Side-chain edits in an antibody Fv modelled against a Rhodocyclales cupin

The starting design was an antibody Fv that sat across the strands and neighbouring loops of a cupin domain-containing protein from Rhodocyclales. All structures and outcomes described here came from computational prediction, not measurement, and real binding may differ.

Target sequence: MIFRHNDMHVEHKTGIHDGQGEVSLRYLIERNTHPNLRLLTWMHVAPGASVGLHHHRLETEYYLLLKGAVRVNDNGSISDMHAGDLLQTASGQGHALENIGDETADLLVFVVTHAEHPLNTRSSV

Starting design: VH: QVQLLESGGGLVQPGGSLRLSCAASGFSIDDYHMSWVRQAPGKGLEWVSGIYGRSRATYYADSVKGRFTISRDNSKNTLYLQMNSLRAEDTAVYYCARKESVLWGNNYLDYWGQGTLVTVSS VL: QSVLTQPPSASGTPGQRVTISCSGSSSNIGDHSVSWYQQLPGTAPKLLIYKNDERPSGVPDRFSGSKSGTSASLAISGLQSEDEADYYCSARDSSLNNRVFGGGTKLTVL

Here is the predicted structure of the unmutated complex.
């Protein structure tokens, strides 16, 4: 089955997780359609925008940088990501992201949950 | 120690222009988000403009958009606010402020300058 | 005017506890951390509280902050004469995509 780009839901957020600036999320699949794949999105981060520091519990989140330049807090370590790099944030860990470039940064973001994760009570990304 | 020193305020006629400067020391302005915040006489604080660190993205309050331009010179470690088409309502003390990094869960203005007064009057 | 609502004034006597409220909406206090700034007469604002309830180094523990829903509160216990100042709450606002401040509260120590 092919999921067409123009049929995907797009959510626009500003200041996600007490960050700042505009972030958009294109849901490549609808939420809660799979038992353990809570989120699969193409995320766009405007120049200087950020996803604020937050922690994951009973889930693992992945950020794959597709385009642009971002700086991350990787569970207490600050590092720059380049296109093709993957950030993994496991259960009990935290992360934050900031677009340090002049162009929109593109990321593939997905979250894998444990079977007992309360999907409706956790923030995405 | 972190210090911010504003300068360039003064008296200007309506429709005039003025450039404010904020000299920073104790940190690199390229690594932080910087803001201008103003305070009209006897009034509260109003956020005016911000510039994001490495990305150089700029943001403005609606009240100043199109008239004010925030910029910086990293070689001088100095933040600027170019103010054009000034109005009486722009009369205020203008503060330079540093924003802590959201990468550490911080979203607040941790250091402020002492301010520079801009008076727009005929 | 201000997006966040504070009482314009508050007062107390030395040793008392005073609270200053800050009322906002889901797009600001609801979704974003609150900071508080103290402005002594004739001086620049200074960070007093960050991340809703944390104190920077050098701020006495008699200052405390809290947040519930779309409202925040600053409490000052053991009130002292040097606490006479203007107090501002602040947060980002997602609808405006910028930082907003309360109108300020003038605290008088009697």
């Amino acid at each position: 089955m092919i999921f067409r780009h123009n049929d995907m839901h797009v959510e626009h957020k500003t200041g996600i997780h007490d960050g700042q600036g505009e972030v958009s999320l294109r849901y490549l699949i609808e939420r809660n359609t799979h038992p353990n794949l809570r989120l699969l999105t193409w995320m766009h981060v405007a120049p200087g925008a950020s996803v604020g520091l937050h922690h994951h519990r009973l889930e693992t989140e992945y950020y794959l940088l597709l385009k642009g330049a971002v700086r991350v807090n990787d569970n207490g370590s600050i590092s720059d990501m380049h296109a093709g790099d993957l950030l993994q944030t496991a259960s009990g860990q935290g992360h934050a992201l900031e677009n340090i470039g002049d162009e929109t940064a593109d990321l593939l973001v997905f979250v894998v949950t444990h079977a007992e994760h309360p999907l409706n009570t956790r923030s995405s990304v | 120690q972190v210090q911010l020193l504003e300068s360039g305020g003064g008296l200007v006629q309506p429709g005039g222009s003025l450039r404010l400067s904020c000299a920073a020391s104790g940190f690199s302005i390229d690594d932080y988000h910087m803001s201008w915040v103003r305070q009209a006489p006897g009034k509260g604080l109003e956020w005016v403009s911000g510039i994001y660190g490495r990305s150089r993205a700029t943001y403005y309050a609606d009240s100043v958009k199109g008239r004010f331009t925030i910029s910086r010179d990293n070689s001088k470690n100095t933040l600027y606010l170019q103010m054009n088409s000034l109005r009486a309502e722009d009369t205020a003390v203008y503060y330079c402020a540093r924003k802590e990094s959201v990468l550490w869960g911080n979203n607040y203005l941790d250091y402020w300058g002492q301010g520079t007064l801009v008076t727009v009057s005929s | 005017q201000s997006v966040l609502t504070q009482p314009p004034s508050a007062s107390g006597t030395p040793g008392q506890r005073v609270t200053i409220s800050c009322s906002g909406s889901s797009s600001n206090i609801g979704d974003h951390s609150v900071s508080w700034y103290q402005q002594l007469p004739g001086t620049a604002p200074k960070l007093l509280i960050y991340k809703n309830d944390e104190r920077p180094s050098g701020v006495p523990d008699r200052f405390s902050g809290s947040k519930s829903g779309t409202s925040a509160s600053l409490a000052i216990s053991g009130l002292q004469s040097e606490d006479e100042a203007d107090y501002y709450c602040s947060a980002r606002d997602s609808s405006l995509n910028n930082r907003v401040f309360g109108g300020g509260t003038k605290l008088t120590v009697l």

Binder residues are marked HC (heavy chain) or LC (light chain) and numbered sequentially along each chain; unmarked residues belong to the target. In CDR-H3, HC Leu103 lay against strand residues Arg71, Val72, Ile78 and Ala96 to Glu98, with HC Trp104 beside it. CDR-H2 covered Pro47, Gly48 and Ile100, while the light chain met Thr14 and the loop carrying Asp18 and Gln20. Each candidate was made from the best design so far, called the parent sequence, and compared with it.

Tyrosine in place of LC Ser94, in CDR-L3, was predicted to diminish affinity. The serine had rested on Thr14 and hydrogen-bonded to its backbone, whereas the tyrosine only grazed it. LC His32 also lost its contact with Gly15 and its bond to Asp18, suggesting that the ring was too bulky for this edge of the site.

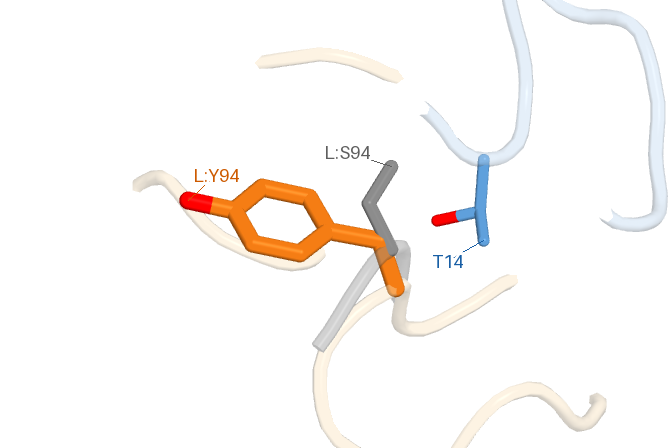
Tyrosine in place of LC Ser94 near Thr14, with the old side chain gray, the new one orange and target residues blue. Dashes in these pictures mark polar contacts in a single prediction; the text counts only contacts that most of the models share.

With prolines in place of HC Ser55 and LC Asn97, and aspartate in place of LC Ser33, the target was engaged far less well in the model than by the parent sequence. In CDR-H2, HC Ser55 had bonded to the backbones of Gly48 and Ile100; proline, which has neither a hydroxyl nor an amide hydrogen, merely lay against them. In CDR-L1, the aspartate exchanged hydrogen bonds to Asp18 for probable charge repulsion, and LC Pro97 left Thr14. Any of these could have contributed.

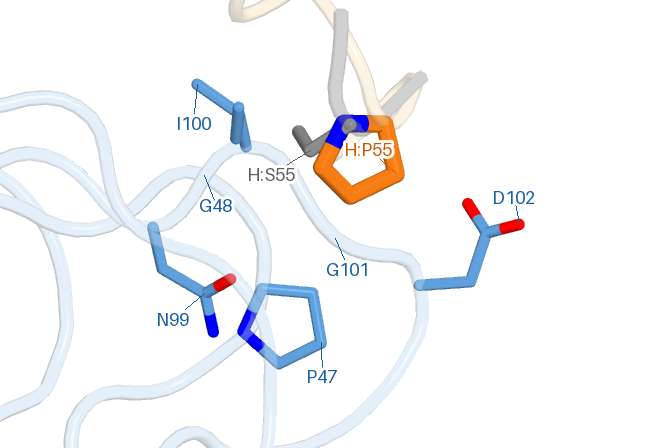
Proline in place of HC Ser55, with Pro47, Gly48 and Asn99 to Asp102.

A candidate with glycine in place of HC Lys99, asparagine in place of LC Asp31 and tyrosine in place of LC Ser33 was set against the parent sequence, and its computed binding was inferior. The CDR-H3 lysine's bond to Gln20 disappeared, and neither new CDR-L1 residue held on to Asp18. The whole Fv shifted, perhaps because it had lost its attachments to that loop.

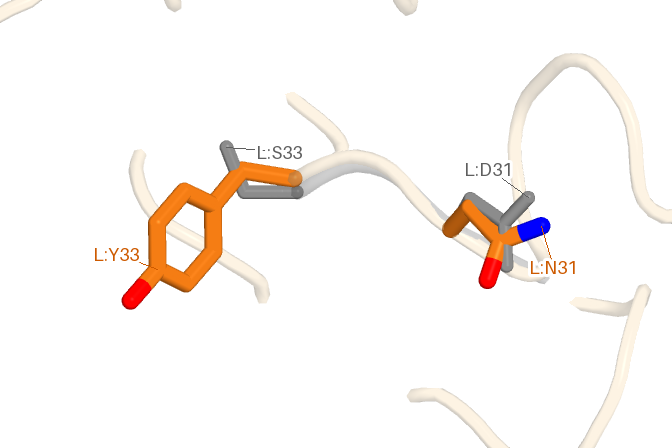
Tyrosine in place of LC Ser33 and asparagine in place of LC Asp31, with the old binder laid onto the new pose and no target residue near enough to draw.

With prolines in place of HC Arg54 and HC Gly105, and alanine in place of HC Ser55, the predicted association deteriorated sharply. The arginine and serine had both contacted Ile100, while the glycine had only brushed Leu53. No reliable placement emerged, so the new contacts could not be read, although prolines may have distorted both CDR-H2 and CDR-H3.

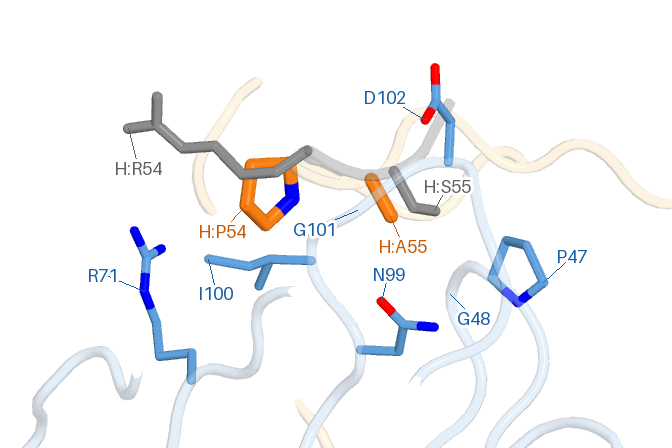
Alanine in place of HC Ser55 and proline in place of HC Arg54, with Pro47, Gly48, Arg71 and Asn99 to Asp102.

A candidate carrying proline in place of HC Ser55, lysine in place of HC Arg56 and isoleucine in place of LC Ser33 was expected to bind less strongly than the parent sequence. Proline again gave up the serine's hydrogen bonds, and lysine, like arginine, scarcely reached Asp102. Isoleucine kept the main-chain bond to Asp18 but could offer only nonpolar contact from its side chain. The loss of polar partners in two places was a plausible cause.

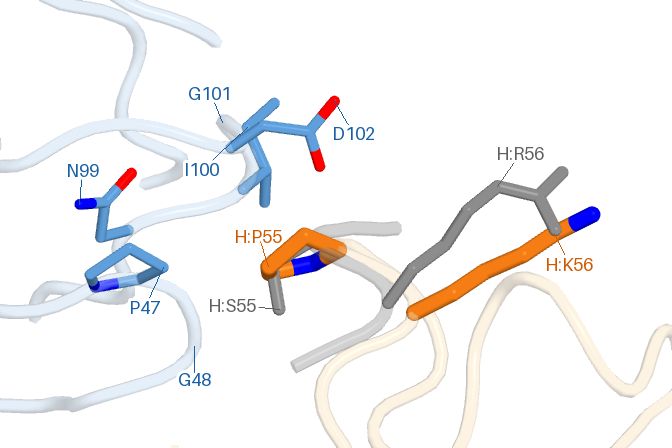
Proline in place of HC Ser55 and lysine in place of HC Arg56, with Pro47, Gly48 and Asn99 to Asp102.

Isoleucine in place of HC Tyr52, together with histidine in place of LC Ser33 and leucine in place of LC Arg92, lowered the modelled affinity. The histidine preserved the bonds to Asp18, and the leucine in CDR-L3 still leaned on Gln20. The clearest loss was in CDR-H2, where tyrosine had spanned Gln20, Pro47 and Gly48 but the shorter isoleucine reached only Gly48. That edit was not tested alone.

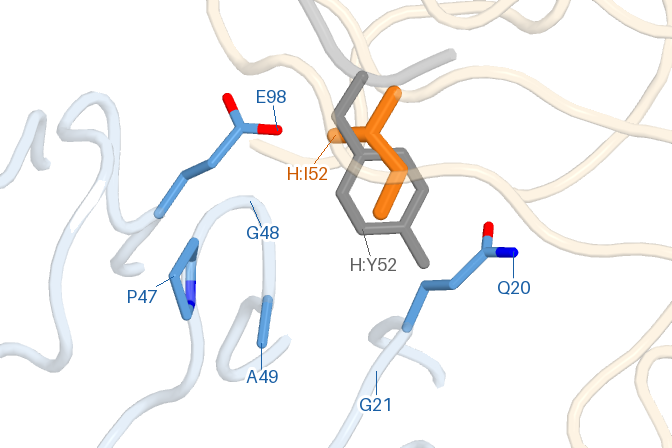
Isoleucine in place of HC Tyr52, with Gln20, Pro47, Gly48 and Glu98.

With glycine in place of HC Ser55, the target was predicted to be engaged less well than by the parent sequence. The contact with Pro47 and the bonds to Gly48 and Ile100 vanished, and HC Arg54 came away from Ile100. A new salt bridge between HC Arg56 and Asp102 did not compensate. This single edit suggested that the serine helped seat CDR-H2 against the target's backbone.

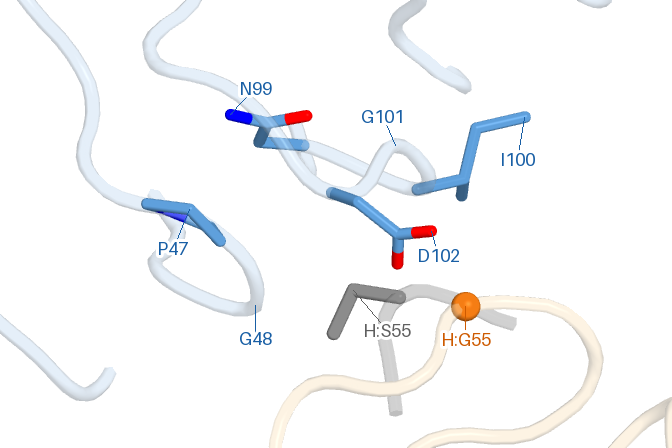
Glycine in place of HC Ser55, with Pro47, Gly48 and Asn99 to Asp102.

When histidine in place of HC Ser55, isoleucine in place of HC Leu103 and valine in place of LC Ser94 were compared as a set with the parent sequence, computed binding was far inferior. The model could not place this Fv with confidence. Both serines had bonded to target backbone, and the leucine had fitted against the strands. Isoleucine branches closer to the main chain and may have suited that surface poorly, but its share was unresolved.

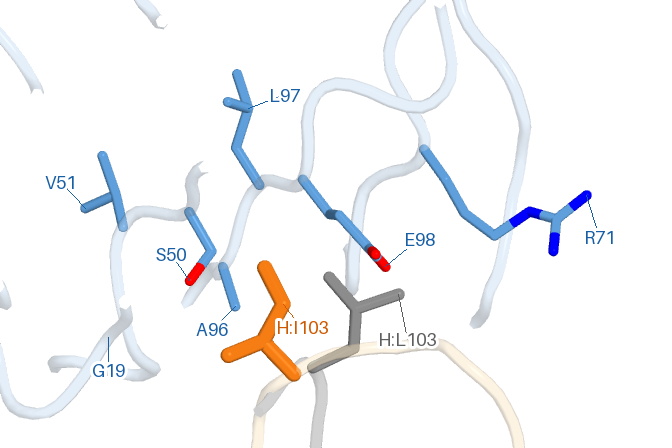
Isoleucine in place of HC Leu103, with Ser50, Arg71 and Ala96 to Glu98.

With arginine in place of HC Tyr52, glutamate in place of HC Trp104 and glutamine in place of LC Arg92, the modelled association held. HC Arg52 still reached Gln20 and Gly48 and added a bond to the Gly48 backbone, while HC Arg56 paired with Asp102. However, the glutamate gave up tryptophan's packing against Gly76 and Ile78, and the glutamine only skimmed Gln20. Gains and losses may have cancelled, and the parent sequence was retained.

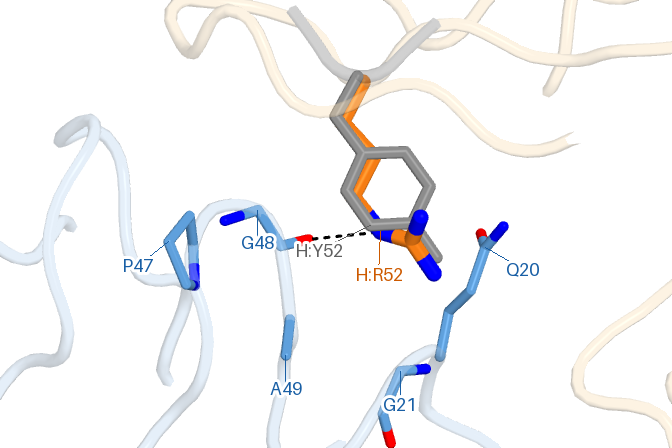
Arginine in place of HC Tyr52, with Gln20, Gly21, Pro47 and Gly48.

A candidate with tyrosine in place of HC Lys99 was predicted to bind more strongly than the parent sequence. Lysine had hydrogen-bonded to Gln20, which tyrosine hardly touched. HC His33 exchanged its bond to Glu98 for one to Gln20, and HC Ser55 gained a bond to the Gly101 backbone. The tyrosine's own contacts did not explain the gain, which may have come from support of the surrounding loops. The edit was carried forward.

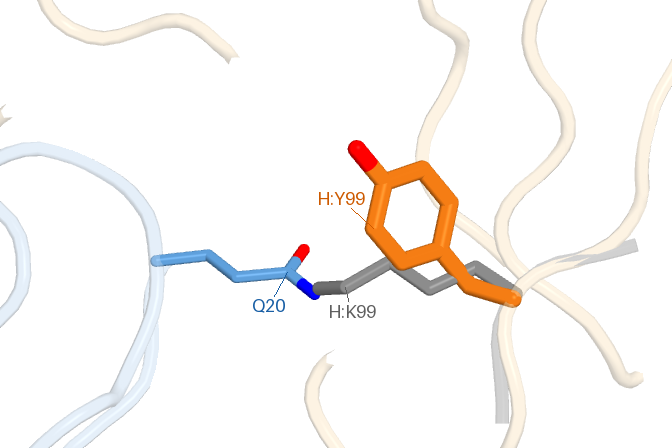
Tyrosine in place of HC Lys99, with Gln20.

Arginine in place of HC His33, serine in place of HC Asn107 and methionine in place of LC Arg92 greatly diminished the expected affinity. In CDR-H1, the arginine kept the bond to Gln20 and added packing. In CDR-H3, however, the short serine lost asparagine's bonds to the backbone and side chain of Asp18, and the methionine left Gln20. A looser hold on this loop was a likely explanation, even though HC Asn106 picked up Asp18.

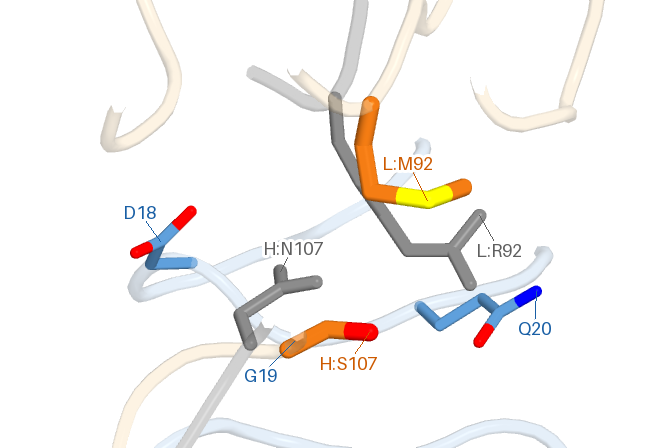
Serine in place of HC Asn107 and methionine in place of LC Arg92, with Asp18, Gly19 and Gln20.

With tyrosine in place of HC Arg54, glutamine in place of LC Arg92 and threonine in place of LC Ser94, the target was engaged better in the model than by the parent sequence. HC Arg54 had sat close to the likewise positive Arg71; tyrosine instead packed against it and hydrogen-bonded to it, while keeping Ile100. The glutamine bonded to the Gly19 backbone, and the threonine stayed on Thr14 without serine's hydrogen bond. Relief of repulsion probably helped, although no edit was isolated. All three entered the parent sequence.

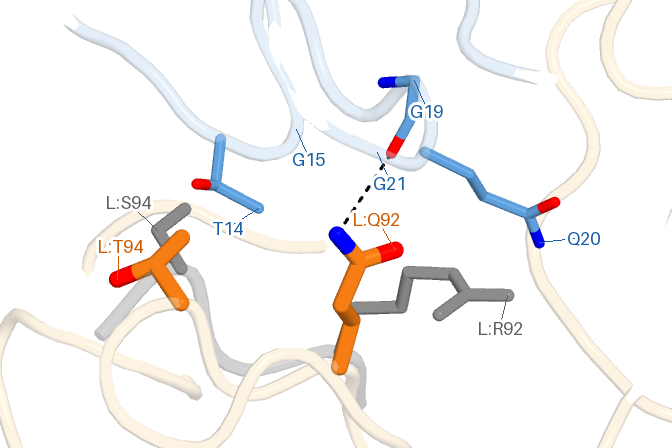
Glutamine in place of LC Arg92 and threonine in place of LC Ser94, with Thr14, Gly15 and Gly19 to Gly21.

A candidate with arginines in place of HC Tyr52 and HC Tyr99, and isoleucine in place of HC Leu103, was set against the parent sequence, and its predicted binding was far inferior. No dependable pose was obtained. Arginine at HC position 52 had been tolerated in another combination, so suspicion fell more on the loss of the helpful HC Tyr99 and of the leucine's fit to the strands.

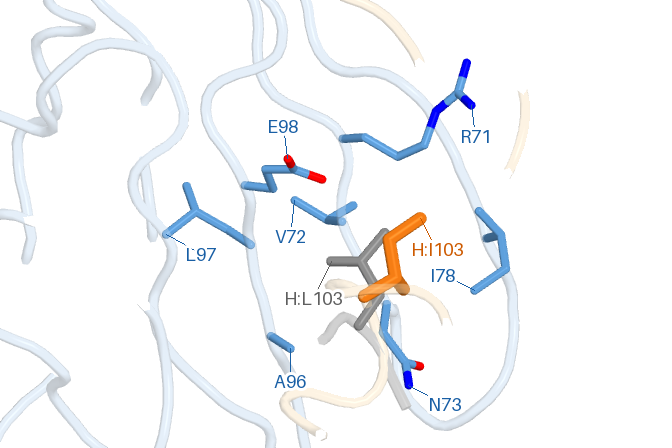
Isoleucine in place of HC Leu103, with Arg71 to Asn73, Ile78 and Ala96 to Glu98.

With prolines in place of HC Ser55 and HC Val102, and alanine in place of LC Ser33, the computed association deteriorated severely. These residues had touched Pro47, Gly19 and Ser50, and Asp18, respectively. The placement was too uncertain to show what replaced those contacts, but the edits constrained two heavy-chain loops and removed a hydroxyl that had served Asp18.

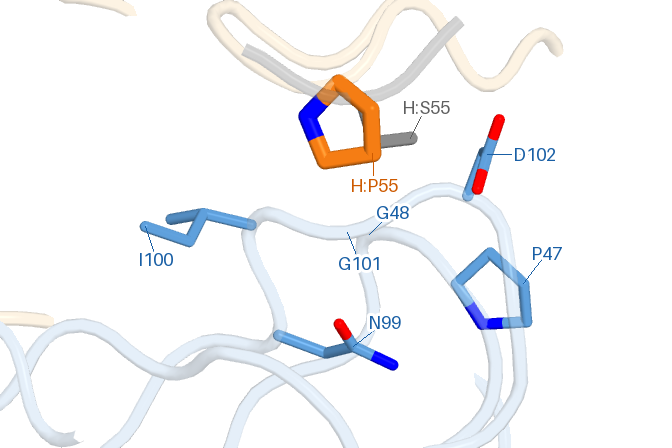
Proline in place of HC Ser55, with Pro47, Gly48 and Asn99 to Asp102.

A candidate carrying tryptophan in place of HC Tyr52, phenylalanine in place of HC Leu103 and serine in place of LC Thr94 was expected to bind much less strongly than the parent sequence. The tryptophan reached Gln20 as well as Gly48, and the serine remained on Thr14. Phenylalanine kept the main-chain bond to Asn73 but lost Ala96 and Leu97, and hydrogen bonds from HC His33, HC Tyr54 and HC Arg56 also disappeared. The larger rings may have kept the heavy chain from seating closely.

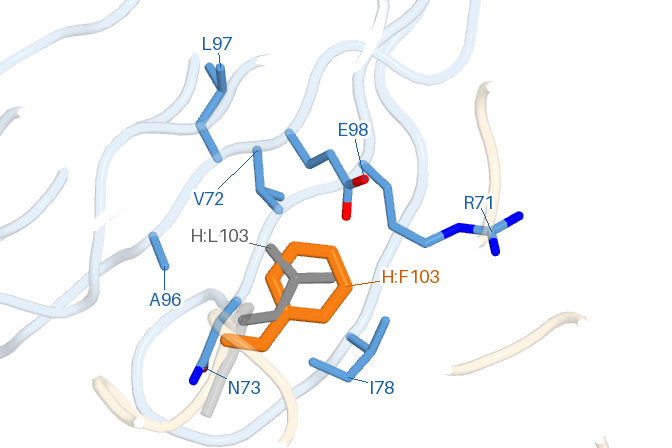
Phenylalanine in place of HC Leu103, with Arg71 to Asn73, Ile78 and Ala96 to Glu98.

Arginine in place of HC His33, histidine in place of HC Asp110 and valine in place of LC Leu96 enhanced the predicted affinity. The arginine again added packing to the bond with Gln20, this time with HC Asn107 present to hold Asp18, and HC Val102 gained contact with Glu98. The other two positions, in CDR-H3 and CDR-L3, had no lasting target contact before or after, so any contribution from them was presumably indirect. All three edits were kept.

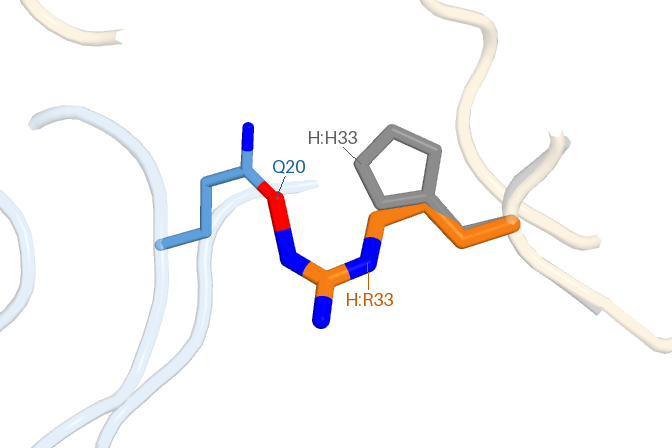
Arginine in place of HC His33, with Gln20.

That candidate was the best overall, with a confidently modelled interface and far better predicted binding than the start. It carried HC Arg33, Tyr54, Tyr99 and His110, and LC Gln92, Thr94 and Val96.

Final design: VH: QVQLLESGGGLVQPGGSLRLSCAASGFSIDDYRMSWVRQAPGKGLEWVSGIYGYSRATYYADSVKGRFTISRDNSKNTLYLQMNSLRAEDTAVYYCARYESVLWGNNYLHYWGQGTLVTVSS VL: QSVLTQPPSASGTPGQRVTISCSGSSSNIGDHSVSWYQQLPGTAPKLLIYKNDERPSGVPDRFSGSKSGTSASLAISGLQSEDEADYYCSAQDTSVNNRVFGGGTKLTVL

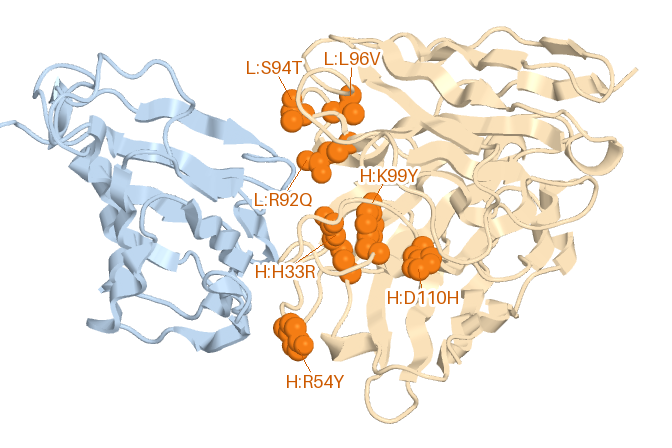
The whole final complex, with the target pale blue, the binder pale orange and side chains that differ from the start as orange spheres.

Taken together, the predictions favored a hydrophobic centre flanked by polar contacts. Leucine at HC position 103 suited the strands around Val72, Ile78 and Leu97; every candidate with isoleucine or phenylalanine there fared far worse, though always alongside other edits. CDR-H2 did best with a long or aromatic side chain at position 52, a neutral tyrosine facing Arg71 at position 54, and serine at position 55, even though that serine's direct contacts had faded in the final model. The Asp18 to Gln20 loop was best served by hydrogen-bonding partners: HC Arg33 and Asn107, and LC His32, Ser33 and Gln92. A small residue at LC position 94 suited Thr14, and tyrosine at HC position 99 helped with little direct contact. The predictions argued against like charges facing Asp18 or Arg71, prolines in the contacting loops, a bulky ring beside Thr14, and the removal of hydrogen bonds to Asp18.